The target is a DUF1292 domain-containing protein from Brevibacillus, possibly just one domain of it.

Target sequence: MKFYELHDPYYALIKAPDKNEAIKVYTEHVADDDGTLHEEIREVDRDYALVSFSKGSTEDNEKVPIKEILDDFTKDGSAVLLISRELL

Starting nanobody, numbered sequentially along the chain: EVQLVESGGGLVQAGGSLRLSCAASGFTSLGLYDTWYRQAPGKEREWVAAINFYRRTDYADSVKGRFTISRDNSKNTVYLQMNSLKPEDTAVYYCNVLSRTAREGIIDYWGQGTQVTVSS

Backbone model:
Amino acid sequence: MKFYELHDPYYALIKAPDKNEAIKVYTEHVADDDGTLHEEIREVDRDYALVSFSKGSTEDNEKVPIKEILDDFTKDGSAVLLISRELL
Amino acid sequence: EVQLVESGGGLVQAGGSLRLSCAASGFTSLGLYDTWYRQAPGKEREWVAAINFYRRTDYADSVKGRFTISRDNSKNTVYLQMNSLKPEDTAVYYCNVLSRTAREGIIDYWGQGTQVTVSS
Repeated sequence: MKFYELHDPYYALIKAPDKNEAIKVYTEHVADDDGTLHEEIREVDRDYALVSFSKGSTEDNEKVPIKEILDDFTKDGSAVLLISRELL
Repeated sequence: EVQLVESGGGLVQAGGSLRLSCAASGFTSLGLYDTWYRQAPGKEREWVAAINFYRRTDYADSVKGRFTISRDNSKNTVYLQMNSLKPEDTAVYYCNVLSRTAREGIIDYWGQGTQVTVSS
């Protein structure tokens, strides 16, 4: 599995096997493709993704167990790991 | 197609505990905002507890300190742990899941409900 960030129009961190699947997941859950997503999507390192996910998952001062963060991060299949709070 | 199935209801004596589950199928996560509601006979539906995508929780005053909402994303399941149950907690409990799609915006889904009966 690989990890991708998009910042526009809304921030998301996505786990997916490749760029095309990451864009598909983004357009299903976050925002439509305005023709720029392929150019704006960035693959990020696993370590960066895990740290970003951990920080985002605990930002609201909830005591989320490390085990739950790791289980979510390592779950099989594509997923949105972080999404802009504007969409909540 | 998204389906929500509640389970874990039943008959329990006052002071007892139950754990409700709401299992989702038809999408890979429980969505952006998951809520438990309840409705007793002859009463309006009452909001009970909610948990969002980032596990921020909120509770109705009547259940604070007794009920705990949680989620397990690996199982696409949200839970309601109900402790120190009272006869006034007797109701059908429903789960509601809010999902967001880029095309349709916010869509909500409802389960069929699970009966909780608390005897004195």

The effects described here all come from computed structures, and no binding has been measured.

The first round pairs Leu32Phe in CDR1 with Tyr54Ser in CDR2, and predicted binding is much weaker. In the starting design, Leu32 rests on the target's Leu88, while Tyr54 lies against target Gly56, Leu82, Arg85 and Leu88 and hydrogen-bonds to the Ile83 backbone. Serine probably cannot fill the ring's place, but the variant has no reliable pose and the two effects cannot be separated. The starting design remains the incumbent.

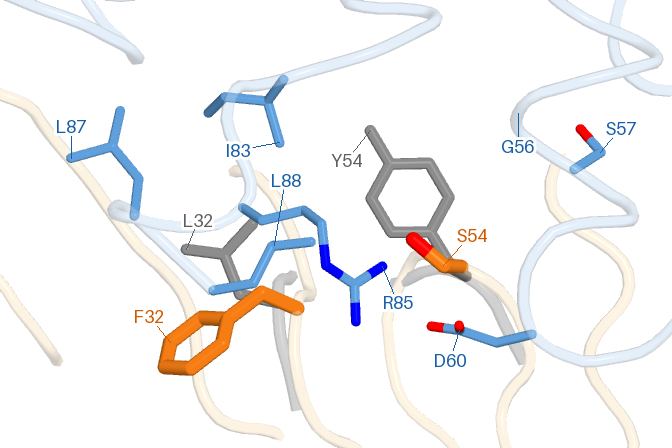
Tyr54Ser and Leu32Phe near target Gly56, Ile83, Arg85 and Leu88, with old side chains gray, new ones orange and target residues blue. Here and below, any dashes link polar atoms that lie close in one sampled model; the text counts only contacts that most of the models share.

Asp58Thr with Ala102Gly gives a predicted gain and becomes the incumbent. Position 58 makes no lasting contact either way, and Gly102 gives up alanine's backbone hydrogen bond to target Glu28 and its packing on Ala31. Elsewhere, the binder's Ser29 now bonds to the backbone of target Val80, and Tyr54 reaches target Ser57. A small resettling of the binder may account for the gain.

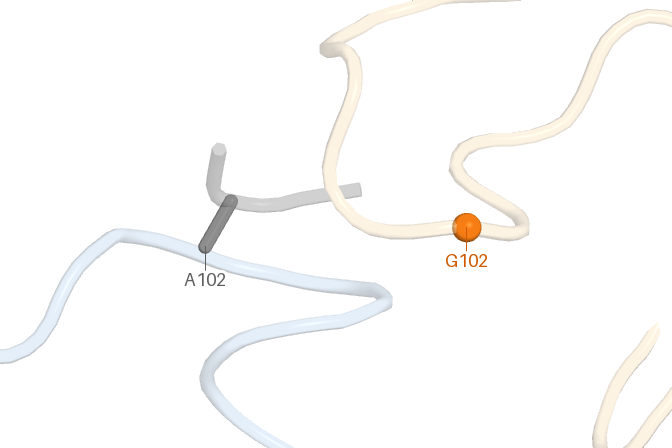
Ala102Gly, with the old binder laid onto the new pose and no target residue close enough to draw.

Tyr33Glu, Thr57Ile, Leu98Gln and Gly102Ala together make predicted binding stronger, and all four are carried forward. The restored Ala102 recovers its contacts with target Glu28 and Ala31, Ile57 grazes target Asn61, and positions 33 and 98 have no steady partner. The binder's Leu30, Arg55 and Arg56 pick up target His29, Asn61 and Asp60, respectively. The contacts gained in the previous round disappear, as does the bond from binder Asn76 to target Lys75. No single change can take the credit.

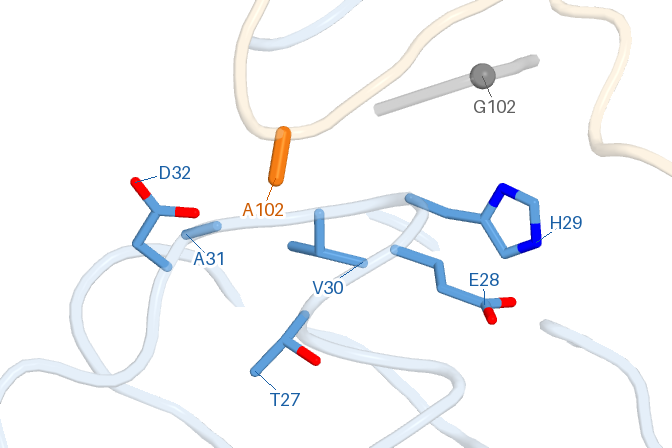
Gly102Ala beside target Glu28 and Ala31, with the old binder laid onto the new pose.

Gly31Pro, made alone, is a predicted gain and joins the incumbent. Neither residue holds a contact with the target, so contacts do not explain the result. Proline restricts the backbone and may steady CDR1 between the binder's Leu30 and Leu32.

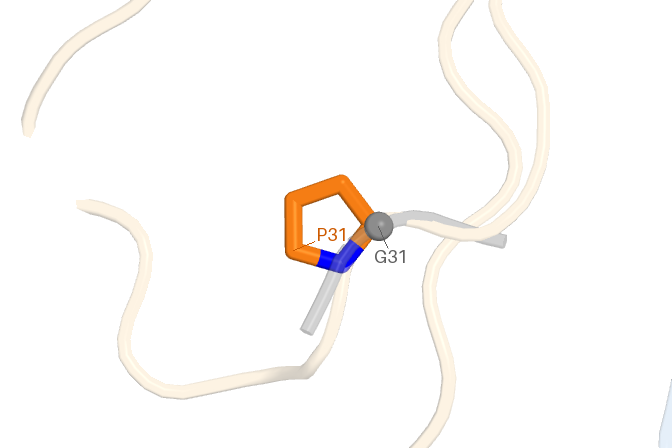
Gly31Pro, with no target residue near enough to be drawn.

The next round combines Glu33Lys, Phe53Met, Ile57Thr and Ser99Thr, for a large predicted loss. Phe53 packs on Leu81 and Ile83 in a target strand, whereas methionine keeps only Ile83. Tyr54 shifts from target Gly56 to Ser57, and the light touch of position 57 on target Asn61 goes. A flexible chain may cover the strand less well than a flat ring, though the charge reversal at binder position 33 could also matter.

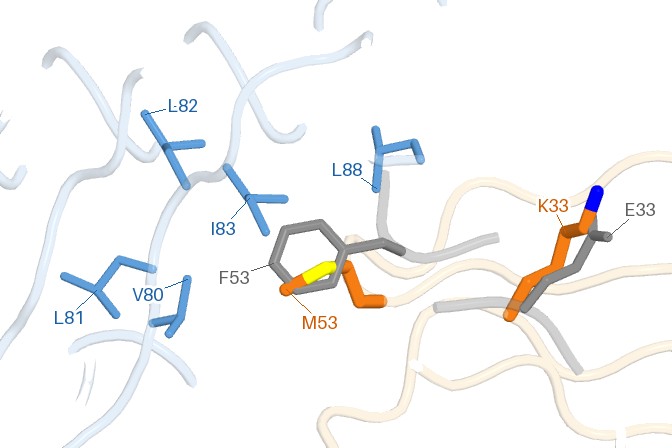
Phe53Met and Glu33Lys, shown with target Leu81, Ile83 and their neighbors.

With Asn52Asp, Tyr54Phe, Gln98Arg and Ile106Pro, predicted binding is weaker. Phe54 packs on target Ile83, Arg85 and Leu88, but lacks the hydroxyl for the backbone hydrogen bond and leaves Gly56 and Leu82. Position 52 still just brushes target Leu88, Pro106 loses a faint contact with target Leu87, and Ala102 gains packing on target Val30. The missing hydroxyl is the likeliest cause.

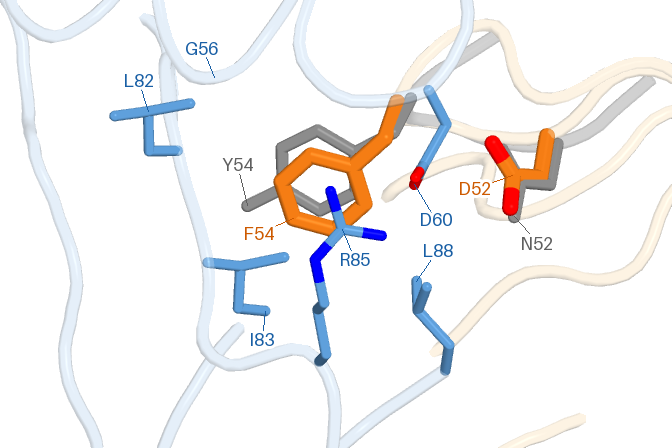
Tyr54Phe and Asn52Asp near target Gly56, Ile83, Arg85 and Leu88.

Ser29Gln, Phe53Val, Tyr54Phe and Arg56Ile bring a large predicted loss. The variant cannot be placed with confidence, so only the old contacts are a guide. Both aromatic residues of CDR2 are altered, and Arg56, which lay against the target's acidic Asp60, loses its positive charge.

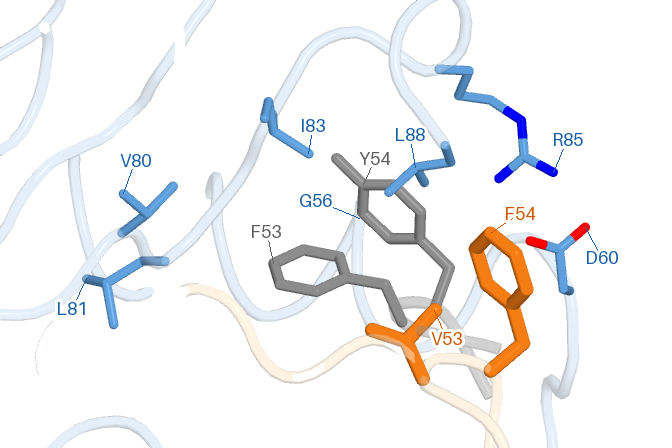
Tyr54Phe and Phe53Val with target Leu81, Ile83, Arg85 and Leu88.

When Phe53Val is paired with Arg100Tyr, predicted binding is again far weaker, with no dependable pose. In the incumbent, Arg100 of CDR3 hydrogen-bonds to the backbone of target His29 and Val30 and packs on Leu87. Tyrosine is unlikely to match that combination of reach and hydrogen-bond donors, and valine is probably too short to span target Leu81 and Ile83. Either could be responsible.

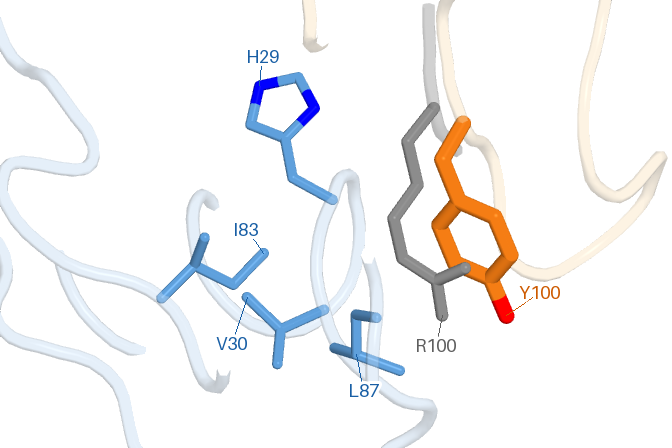
Arg100Tyr near target His29, Val30 and Leu87, with the variant laid onto the earlier design's pose.

Leu32Ala with Tyr54Phe produces a large predicted loss. How this variant would sit is uncertain, but both original residues pack on the target's C-terminal Leu88. Shortening one and removing the other's hydroxyl plausibly loosens the same patch twice.

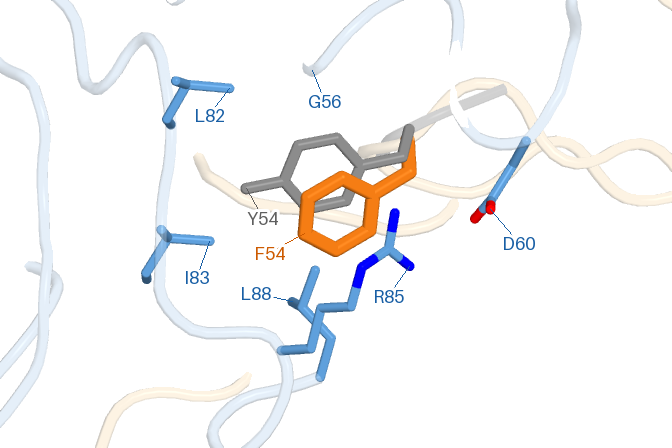
Tyr54Phe among target Gly56, Leu82, Ile83, Arg85 and Leu88.

Tyr54Phe by itself makes predicted binding much weaker. The ring stays against target Ile83, Arg85 and Leu88, yet the hydrogen bond to the Ile83 backbone is gone, along with packing on Gly56 and Leu82. The only chemical difference is the hydroxyl, which appears to fix the ring in place. The earlier variant combining it with Asn52Asp, Gln98Arg and Ile106Pro suffers less, so its companions may partly compensate.

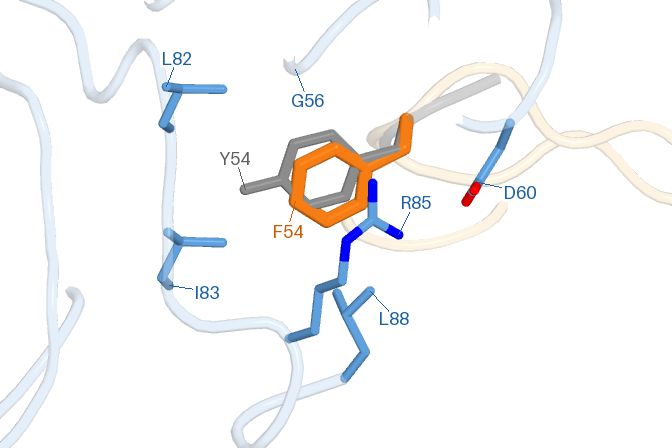
Tyr54Phe beside target Ile83, with Gly56, Leu82, Arg85 and Leu88 also drawn.

For Thr28Glu, Ser29Glu, Leu30Thr and Tyr54Leu, the result is a large predicted loss. No convincing pose emerges. The binder's Thr28 and Ser29 only skim target His29, but Leu30 packs on both His29 and Val80. The changes shrink that hydrophobic side chain, add negative charge near an acidic target, and remove the ring and hydroxyl at position 54.

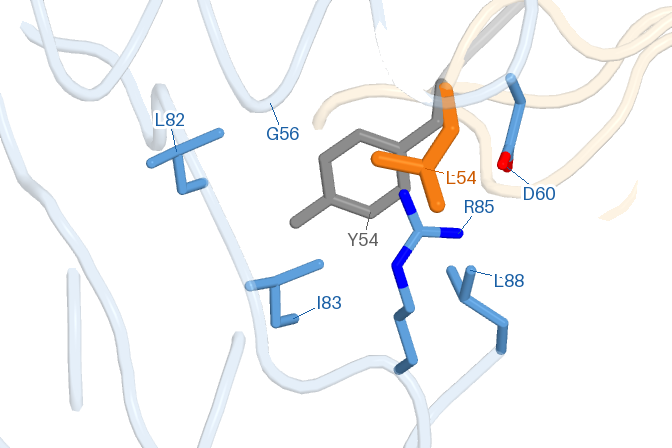
Tyr54Leu near target Gly56, Ile83 and Leu88, with the variant laid onto the earlier design's pose.

Predicted binding is far weaker with Phe53Tyr alone. The new hydroxyl finds the backbone of target Val80, and the ring keeps Ile83 but no longer packs on Leu81. The hydrogen bond apparently does not repay the lost hydrophobic contact. A hydroxyl thus seems to help at binder position 54 and hurt next door.

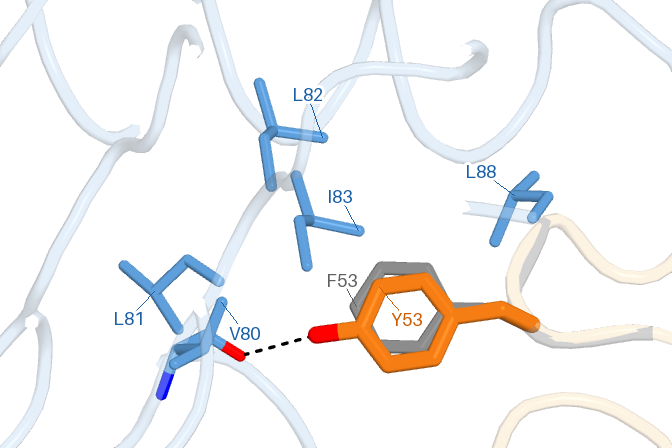
Phe53Tyr alongside target Val80, Leu81 and Ile83.

Leu30Trp, another single change, is a large predicted loss. Where leucine packs on target His29 and Val80, tryptophan only grazes Val80, and the binder's Arg100 loses its bond to the His29 backbone. The indole seems too bulky for this spot, and the disturbance reaches CDR3.

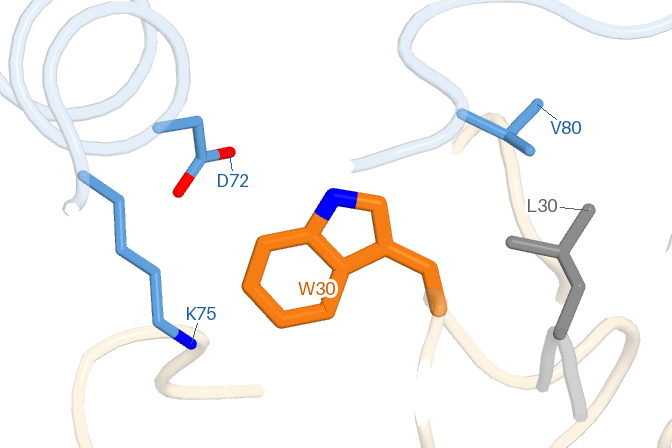
Leu30Trp with target Asp72, Lys75 and Val80, the old binder laid onto the new pose.

Combining Ser29Tyr, Leu30Phe, Phe53Tyr and Tyr54Phe leaves predicted binding much weaker. Phe30 does fit, keeping target His29 and Val80 and adding Ile83. However, Tyr53 trades its packing for a hydrogen bond to the target's Leu81 backbone, and Phe54 touches only target Asp60 and Leu88. Leu32 comes off target Leu88, and Arg100 loses its bond to target Val30. New bonds from the binder to target Lys75 and His29 do not seem to offset two CDR2 changes that each score poorly in isolation.

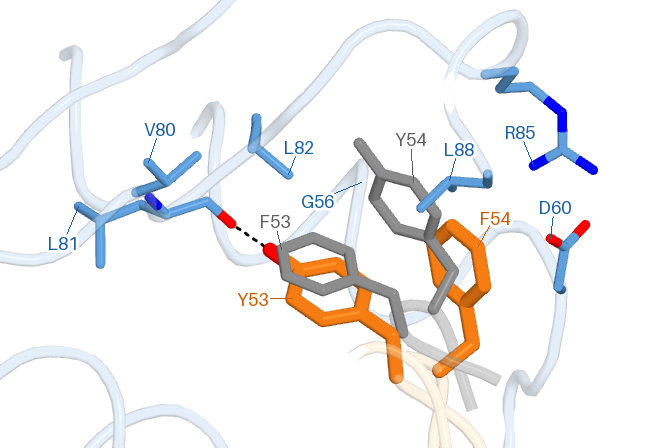
Tyr54Phe and Phe53Tyr near target Asp60, Leu81 and Leu88.

Ser29Asp, Leu30Ile, Phe53Glu and Thr101Ile amount to a large predicted loss. The binder's position is unresolved, so any explanation is tentative. The clearest suspect is Glu53, which puts a charge where phenylalanine covers the hydrophobic Leu81 and Ile83 of the target.

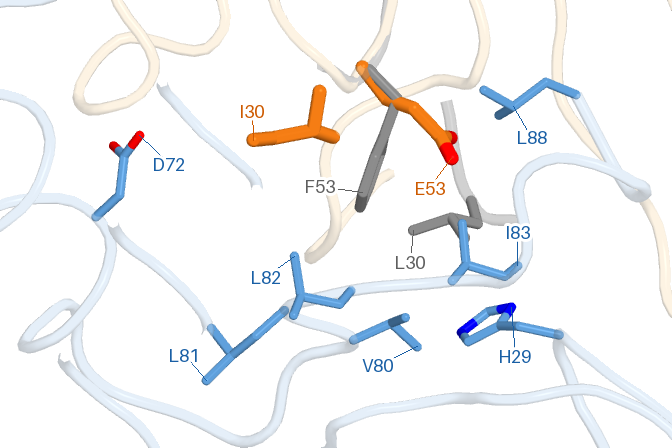
Phe53Glu and Leu30Ile with target His29, Val80, Leu81 and Ile83, the variant laid onto the earlier design's pose.

After Leu32Phe, Phe53Leu, Ile57Leu and Arg100Lys, predicted binding is far weaker and the pose untrustworthy. Each change keeps the broad chemical class, but shape probably matters too. Leucine lacks the flat face of Phe53, and lysine keeps the charge of Arg100 without the guanidinium group suited to bridging the backbone of target His29 and Val30.

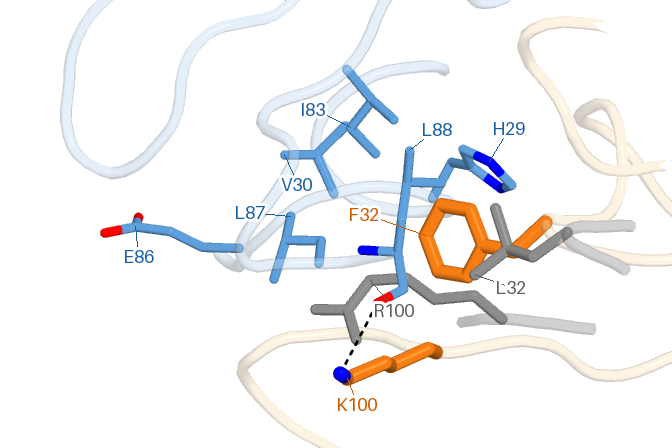
Arg100Lys and Leu32Phe near target His29, Val30, Leu87 and Leu88.

Pro31Arg, Ile57Thr, Gln98Arg and Thr101Ser give a predicted loss. Ser101 brushes target Glu28 and His29 just as threonine does, positions 31 and 98 remain without steady contacts, and only the slight touch of Ile57 on target Asn61 vanishes. Contacts explain little here, though losing proline's stiffness would fit the earlier result at position 31.

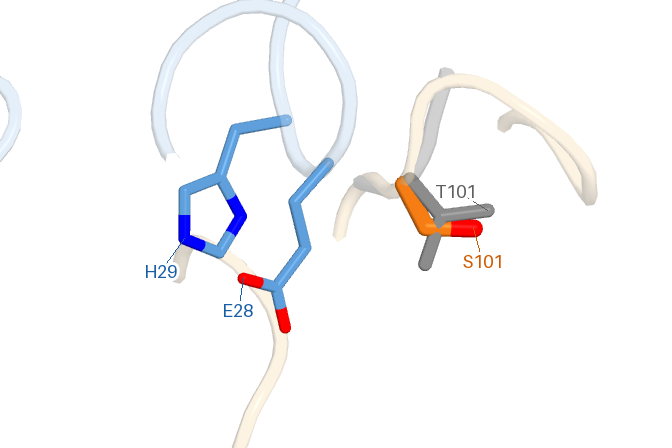
Thr101Ser next to target Glu28 and His29.

Tyr54Ile on its own leads to a large predicted loss. Isoleucine retains only target Leu88, giving up Gly56, Leu82, Arg85 and the Ile83 hydrogen bond. The binder's Phe53 now also reaches Leu88, but hydrophobic packing alone seems unable to replace the tyrosine.

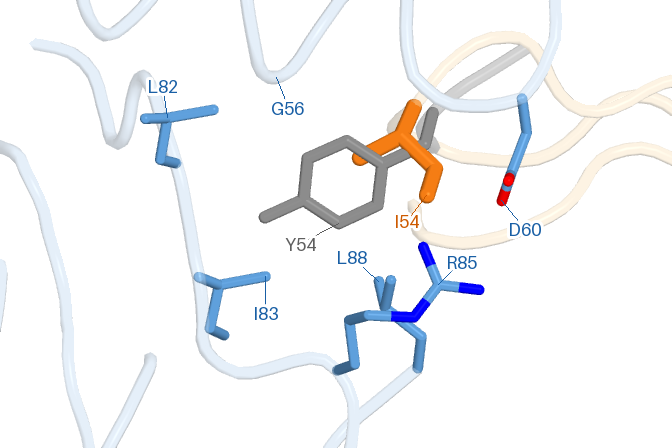
Tyr54Ile with target Gly56, Leu82, Ile83, Arg85 and Leu88.

The best design is therefore the incumbent from the fourth round, carrying Gly31Pro, Tyr33Glu, Thr57Ile, Asp58Thr and Leu98Gln. Its interface is modelled with confidence, and its predicted binding is much stronger than the starting design's.

Final sequence: EVQLVESGGGLVQAGGSLRLSCAASGFTSLPLEDTWYRQAPGKEREWVAAINFYRRITYADSVKGRFTISRDNSKNTVYLQMNSLKPEDTAVYYCNVQSRTAREGIIDYWGQGTQVTVSS

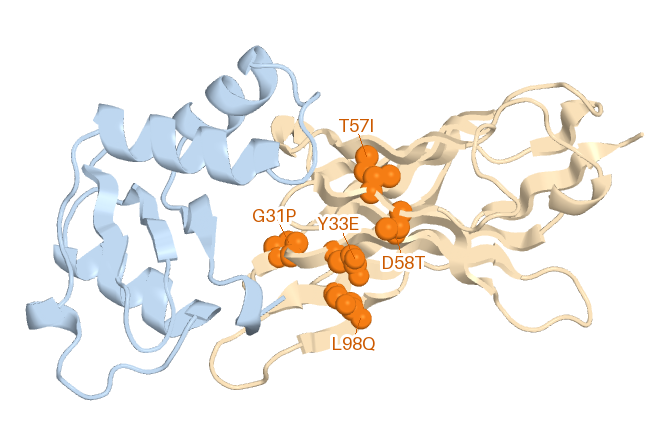
The final complex, with the target pale blue, the binder pale orange and the side chains that differ from the start as orange spheres.

Against this target, the predictions favor two distinct aromatics in CDR2: phenylalanine at 53 to cover target Leu81 and Ile83, and tyrosine at 54 to pack among Gly56, Leu82, Arg85 and Leu88 while bonding to the Ile83 backbone. In CDR1 they favor a moderately sized hydrophobe at 30, against target His29 and Val80, and proline at 31. Leu32 on target Leu88 and Arg100 on target His29, Val30 and Leu87 also look worth keeping, although neither is changed in isolation.

Around this core, the binder's Arg55 forms a salt bridge with target Asp72, Arg56 lies on target Asp60, framework Asn73 bonds to target Asp72 and Lys75, and Ala102 meets target Glu28 and Ala31. The changes to avoid are adding a hydroxyl at 53, removing the hydroxyl or ring at 54, and placing tryptophan at 30. The predicted gains come from keeping the core side chains and adjusting positions that have little or no direct contact with the target.